Nanobody mutations against an ImmA/IrrE family metallo-endopeptidase

Target sequence: MPERDLRIDRRMTYGDLRRYADTLDVTVCSDRLPAGVNGVYDEQTKTIVIDRSLRYTQKRCTLVHELVHWSYFDSSCVGLASTKAETRTRRLTARTLVPGKYLDMLGSEYDGEPALIANELNVTVGVLEDYWRLVYSRSD

Starting nanobody, numbered sequentially along the chain: EVQLVESGGGLVQTGDSLRLSCAASGSIYGISAMAWFRQAPGKQRELVARVKSSGRTSYADFAKVRFTISRDTAKQTVYLQMSSLRPEDTAVYYCAVLSEEGRYWGQGTQVTVSS

Backbone model:
């Protein structure tokens, strides 16, 4: 249970999220990150770094992911604790950004095509897939 | 070409005060925070204090009582007032600007506190 409350509406743009984060005890900035790394959160400095080369949809999803880490005071851990924190974070990110009650309609409208559904929801395909694996399958 | 220039470091005795200053020599878009970090030999760089563009400040536990961060947004300048200095505060102190366009660092200023 996080001691830092997050109040994120799934319709917030990346800019909205940055303005929201300005009200929190965390700082968001951009930088060049290693290949394959979209964002990082450092609890010691309470700083989120978003890779500056990402598209805005990627930045939006990444910032929500890192804010969830912030809300749980996550830090680098070796082993199972790190895996659990990352799985929880992916689940909560997907739950926050994907409107589960509309997925059946969107699936029908876009013939089940994940890329088209993700585009309509302004999320990455990875976040949509996380919803199916980590949120939907558990609430069935 | 953004440059951050720190000043105010030096050699002082336990119990002394120092005031560090850092000025940015260029326009930086989308500043979220200005901050001071420090790095002692063999240790990782750690946050000392941060002031967000909203005016909110935050401090590391070791700094909460003895240090005060402030800023002059018109001049893109940040200050760190350090009081009751201890040998454990000996480090290179770095100014940072955290922004939408990037994360900028100064060259650092040495603070050495003798017993």
């Amino acid at each position: 249970m996080p001691e830092r409350d997050l109040r994120i509406d799934r319709r917030m743009t990346y800019g909205d999220l940055r303005r929201y984060a300005d009200t929190l005890d965390v700082t968001v900035c951009s930088d060049r990150l290693p290949a394959g790394v979209n964002g990082v959160y450092d609890e010691q400095t309470k700083t989120i770094v978003i890779d500056r080369s990402l598209r805005y949809t990627q930045k939006r999803c990444t910032l929500v992911h890192e804010l969830v880490h912030w809300s749980y005071f996550d830090s680098s851990c070796v082993g199972l604790a790190s895996t659990k924190a990352e799985t929880r974070t992916r689940r909560l990110t997907a739950r926050t950004l994907v409107p589960g009650k509309y997925l059946d309609m969107l699936g029908s409208e876009y013939d089940g095509e994940p890329a088209l559904i993700a585009n309509e929801l302004n999320v990455t395909v990875g976040v949509l897939e996380d919803y199916w694996r980590l949120v939907y399958s558990r609430s069935d | 070409e953004v440059q951050l220039v720190e000043s105010g470091g030096g050699l002082v005795q336990t119990g002394d005060s120092l005031r560090l200053s850092c000025a940015a020599s260029g326009s930086i878009y989308g500043i979220s925070a200005m901050a001071w970090f420090r790095q002692a030999p063999g240790k990782q760089r750690e946050l000392v204090a941060r002031v967000k563009s909203s005016g909110r400040t935050s401090y590391a536990d070791f700094a909460k009582v003895r240090f005060t961060i402030s800023r002059d947004t018109a001049k893109q300048t940040v200050y760190l007032q350090m009081s009751s200095l201890r040998p454990e505060d000996t480090a290179v102190y770095y100014c940072a600007v955290l922004s939408e366009e990037g994360r900028y660092w100064g060259q650092g200023t040495q603070v050495t506190v003798s017993s």

All structures and outcomes described here are computed predictions, not measurements.

1. With E101Q and G102N in CDR3, predicted binding is improved over the starting design. The backbone hydrogen bond from binder Glu101 to target Arg52 fades with Gln101, but Asn102 bonds to that arginine, whereas Gly102 only grazed target Ser30. The new amide may compensate for this loss and for that of binder Arg56's bond to the target Thr23 backbone. Both mutations enter the running best.

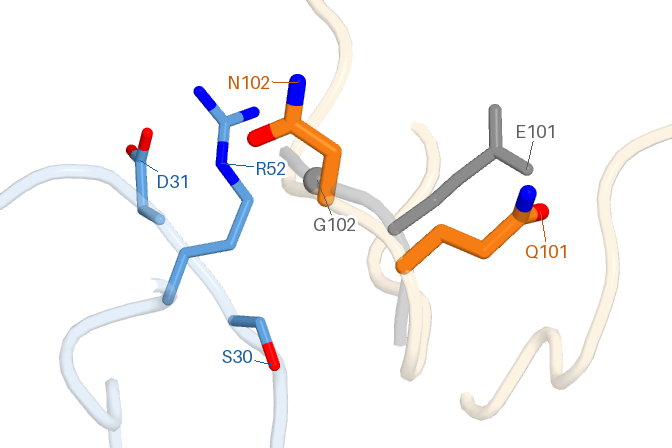
E101Q and G102N near target Ser30, Asp31 and Arg52, with old side chains in gray, new ones in orange and target residues in blue. In every panel, a dashed line is a polar contact in that particular model; a bond that most other predictions lack is treated as absent in the text.

2. The variant with S32D in CDR1 and S58N in CDR2 underperforms the running best in silico by a wide margin. Ser32 hydrogen-bonds to target Arg18 and the Val28 backbone; Asp32 exchanges these for a salt bridge with Arg18. Asn58 bonds to target Asp25, where Ser58 had no lasting contact. These reasonable pairings do not explain the drop.

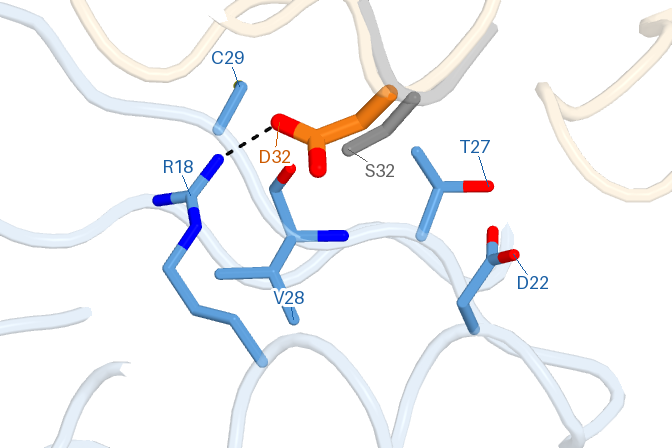
S32D beside target Arg18, Asp22, Thr27, Val28 and Cys29.

3. L98F and R103Q, both in CDR3, give a variant predicted to bind worse. Phe98 extends the leucine's packing on target Thr27 and Cys29 to Thr47. Neutral Gln103 hydrogen-bonds to target Asp31 but lacks the arginine's salt bridge there and its backbone bond to target Ser30. Binder Ser32 also releases target Arg18. In this setting, the losses may outweigh the added packing and several new backbone bonds elsewhere.

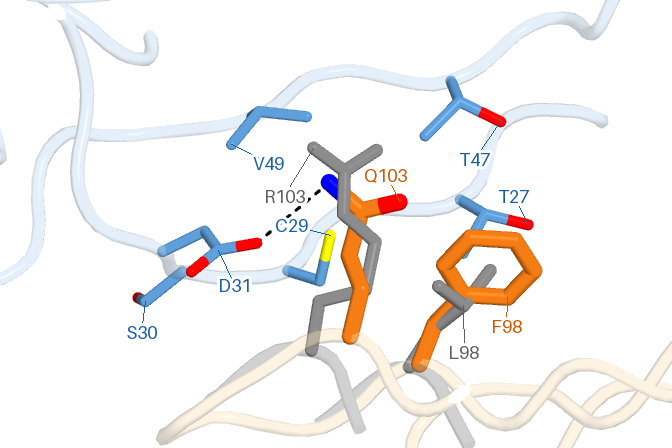
L98F and R103Q with target Thr27, Cys29, Ser30, Asp31, Thr47 and Val49.

4. G30D in CDR1 and S99Q in CDR3 make the nanobody far less likely to bind, by the model. Gly30 had only brushed target Arg18, while Ser99 paired backbone to backbone with target Ser30. The variant has no reliable placement. Larger side chains might disturb either loop, though their effects cannot be separated.

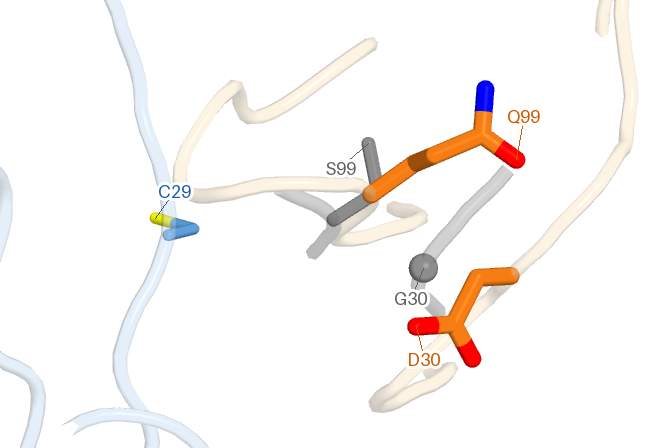
G30D and S99Q, overlaid on the earlier design's pose, with target Cys29.

5. Predicted binding is sharply reduced by G30L and S32T in CDR1. The model cannot settle on a complex, so the new contacts are unknown. Leucine removes the glycine's flexibility, and threonine adds a methyl group beside the hydroxyl that serves target Arg18 and Val28; either could unsettle the loop.

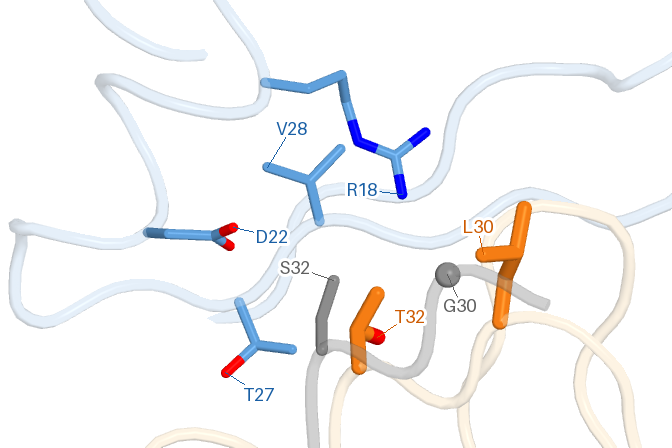
G30L and S32T near target Arg18, Asp22, Thr27 and Val28.

6. Carrying K52L in CDR2 and L98M in CDR3, the nanobody is expected to be a much weaker binder. Its Lys52 had bonded to the backbone of target Asp22, Leu24 and Val26, at the end of a helix where free carbonyls suit a positive amine. Leucine cannot do this, a plausible reason why no dependable pose emerges. Met98 also replaces a leucine resting on target Thr27 and Cys29.

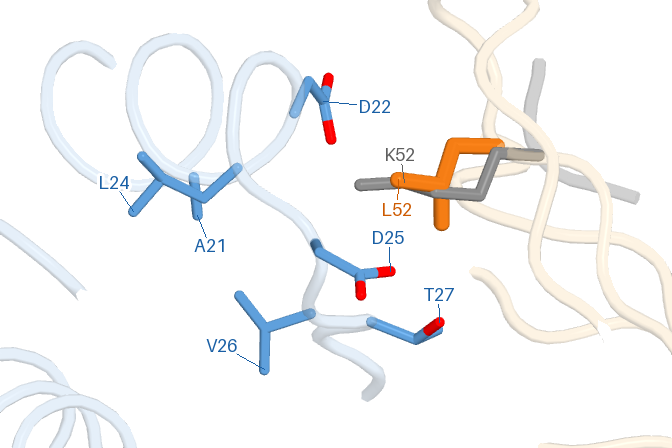
K52L with target Ala21, Asp22, Leu24, Asp25, Val26 and Thr27.

7. R50I in CDR2 with L98P in CDR3 is predicted to bind far worse. Binder Arg50 had formed a salt bridge with target Asp25 and hydrogen bonds to Thr27, Thr47 and the backbone of Thr45 and Lys46. Isoleucine offers none of this polar chemistry, and proline may distort CDR3. Either could explain why the docking becomes uncertain.

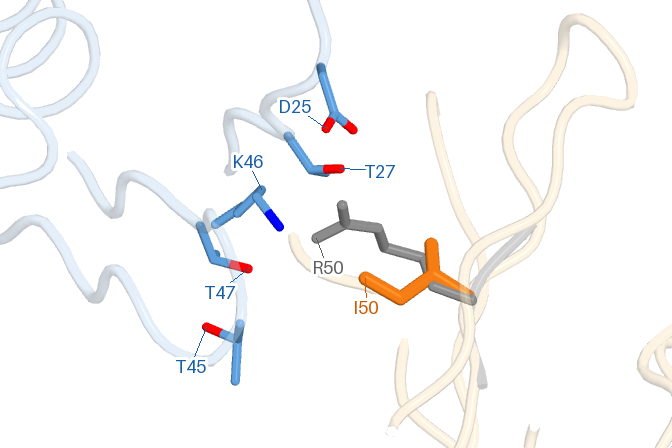
R50I, superimposed on the earlier design's pose, with target Asp25, Thr27, Thr45, Lys46 and Thr47.

8. The CDR1 pair S32F and A33Y underperforms heavily in silico. Rings replace the serine that bonded to target Arg18 and Val28 and the alanine that lay lightly against target Thr27. No trustworthy complex results, perhaps because there is too little room against this target strand.

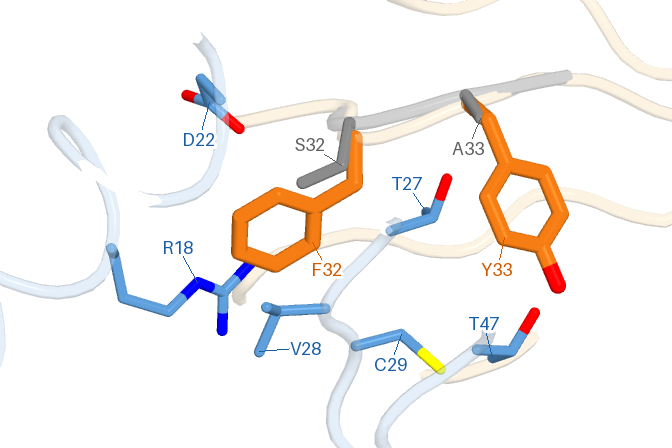
S32F and A33Y, placed on the earlier design's pose, with target Arg18, Asp22, Thr27, Val28, Cys29 and Thr47.

9. With S32K in CDR1 and R103Y in CDR3, the model finds binding much less likely. It offers no firm pose, but the former contacts suggest charge problems. Lys32 would bring a positive group toward target Arg18, and Tyr103 cannot keep the arginine's salt bridge with target Asp31.

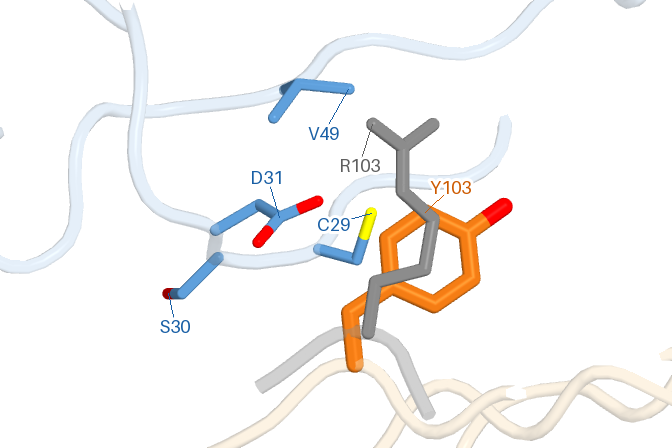
R103Y, laid onto the earlier design's pose, with target Cys29, Ser30, Asp31 and Val49.

10. S32T in CDR1 and N102Y in CDR3 greatly reduce predicted binding. Thr32 keeps the hydrogen bond to the target Val28 backbone but loses target Arg18. Tyr102 leans on target Arg52 instead of bonding to it as asparagine did. Although binder Gln101 gains a backbone bond to that same residue, the lost side-chain bonds may matter more.

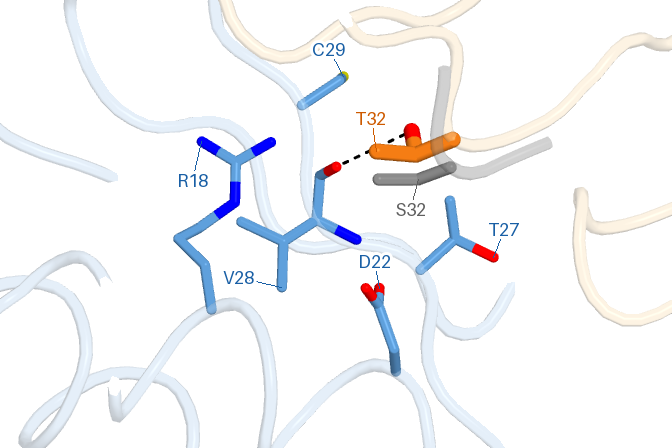
S32T among target Arg18, Asp22, Thr27, Val28 and Cys29.

11. A much weaker binder is expected from S32R in CDR1 and L98P in CDR3. The variant cannot be placed with confidence. Where serine bonded to target Arg18, a long, like-charged side chain would probably be repelled, and proline is unlikely to reproduce the leucine's packing on target Thr27 and Cys29.

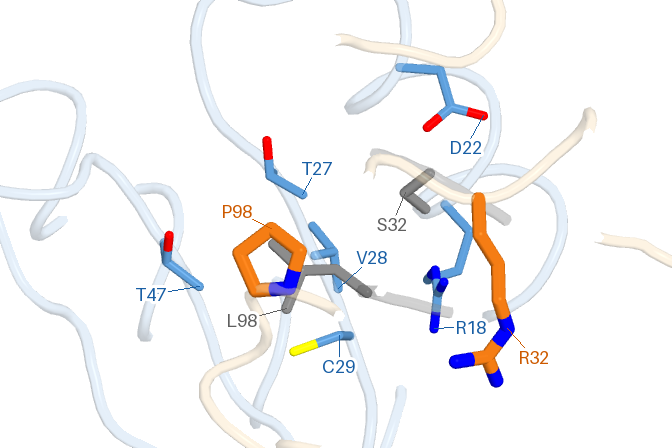
S32R and L98P, overlaid on the earlier design's pose, with target Arg18, Asp22, Thr27, Val28, Cys29 and Thr47.

12. R50F in CDR2 and S99M in CDR3 leave the nanobody predicted to bind far worse, again without a credible pose. Like isoleucine, phenylalanine cannot replace the arginine's polar bonds around target Asp25 and Thr27. Met99 could in principle keep the serine's backbone bond to target Ser30, but its bulk may interfere.

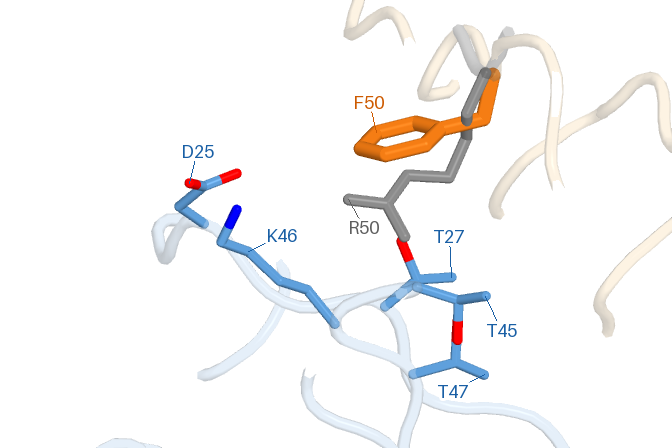
R50F, set on the earlier design's pose, with target Asp25, Thr27, Thr45, Lys46 and Thr47.

13. Combining S32D, S58N and N102G, one in each CDR, outperforms the running best in silico. Asp32 trades the serine's hydrogen bonds for a salt bridge with target Arg18, and Asn58 now rests against target Asp25. Gly102 gives up target Arg52 and pairs with the target Ser30 backbone, while binder Glu100 and Arg103 lose their backbone bonds to that serine. Binder Arg50 shifts from target Thr45 toward Asp25 and Val26. Only Gly102 distinguishes this design from variant 2, suggesting that its flexibility lets the other mutations fit. All three are carried forward.

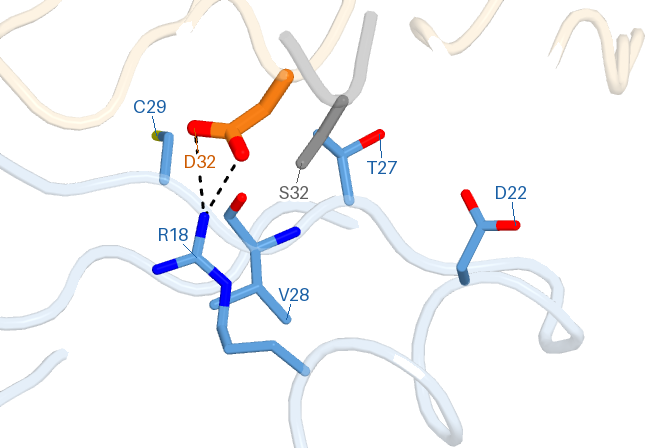
S32D with target Arg18, Asp22, Thr27, Val28 and Cys29.

14. N58L in CDR2, with L98Y and E100L in CDR3, is far less likely to bind, by the model. No convincing complex forms. Leu58 would put a nonpolar group against target Asp25, Tyr98 adds a ring and hydroxyl where leucine met target Thr27 and Cys29, and Leu100 removes a negative charge loosely adjoining target Arg18 and Arg52. Any of these could contribute.

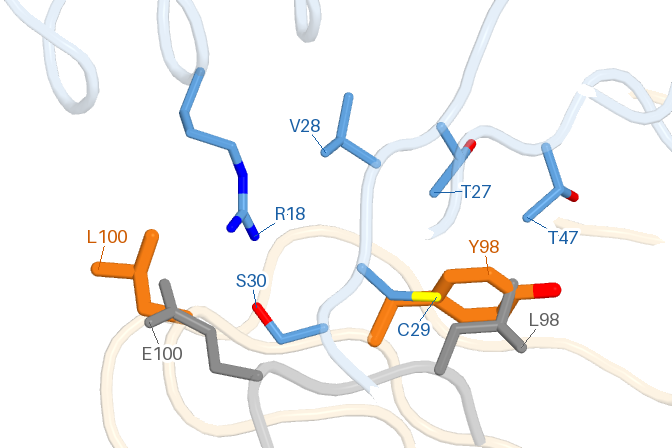
L98Y and E100L near target Arg18, Thr27, Val28, Cys29, Ser30 and Thr47.

15. When L98F and R103Q are applied to the current running best, predicted binding is improved. Phe98 again adds target Thr47 to the packing on Thr27 and Cys29. Gln103 makes only faint contact, giving up the arginine's packing and its salt bridge with target Asp31, while binder Glu100 gains a hydrogen bond to target Ser30. The same pair underperformed in variant 3, so its value appears to depend on the background, now Asp32, Asn58 and Gly102. Both mutations are kept.

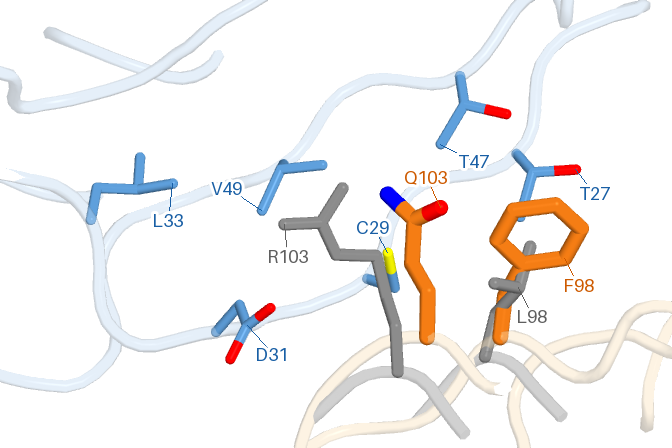
L98F and R103Q beside target Thr27, Cys29, Asp31, Leu33, Thr47 and Val49.

Variant 15 is the best design overall. It carries S32D, S58N, L98F, E101Q and R103Q, has a confidently modelled interface, and is predicted to bind far better than the starting nanobody.

Final sequence: EVQLVESGGGLVQTGDSLRLSCAASGSIYGIDAMAWFRQAPGKQRELVARVKSSGRTNYADFAKVRFTISRDTAKQTVYLQMSSLRPEDTAVYYCAVFSEQGQYWGQGTQVTVSS

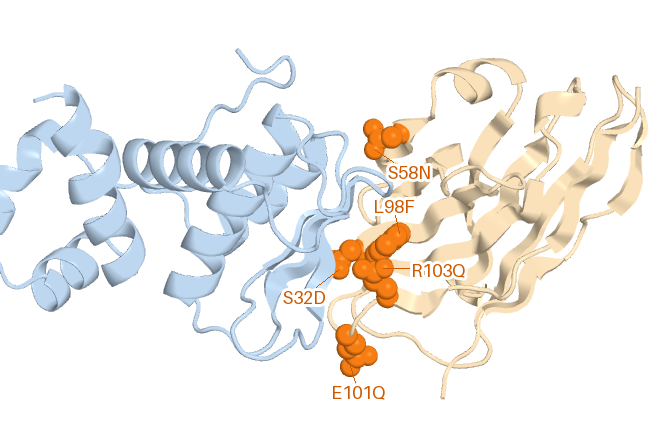
The whole final complex, with the target in pale blue, the binder in pale orange and side chains that differ from the start as orange spheres.

The predictions favor a binder that matches the charges around the target's Thr27–Ser30 strand and packs closely on it. In CDR2, binder Arg50 pairs with target Asp25 and bonds to Thr27 and the Lys46 backbone, while binder Lys52 meets the backbone at the end of the target helix. Binder Ser54 and Arg56 engage target Asp22, and Asn58 lies against target Asp25. Target Arg18 is answered by the acids of binder Asp32 and Glu100.

In CDR3, the model favors a hydrophobic leucine or phenylalanine at 98 over target Thr27 and Cys29, with the ring also reaching Thr47. Small binder residues, Ser99 and Gly102, pair with the target Ser30 backbone, and framework Phe37 and Trp105 cover target Thr45. A salt bridge from binder position 103 proves dispensable in the final setting.

The predictions argue against nonpolar replacements for binder Arg50 or Lys52; threonine, bulk or positive charge at 32; proline at 98; and larger residues at 30 or 99. Each was tried only alongside another mutation, so individual blame is uncertain. Asp32 with Asn58 is favored when position 102 is glycine, and Phe98 with Gln103 only once those residues are in place.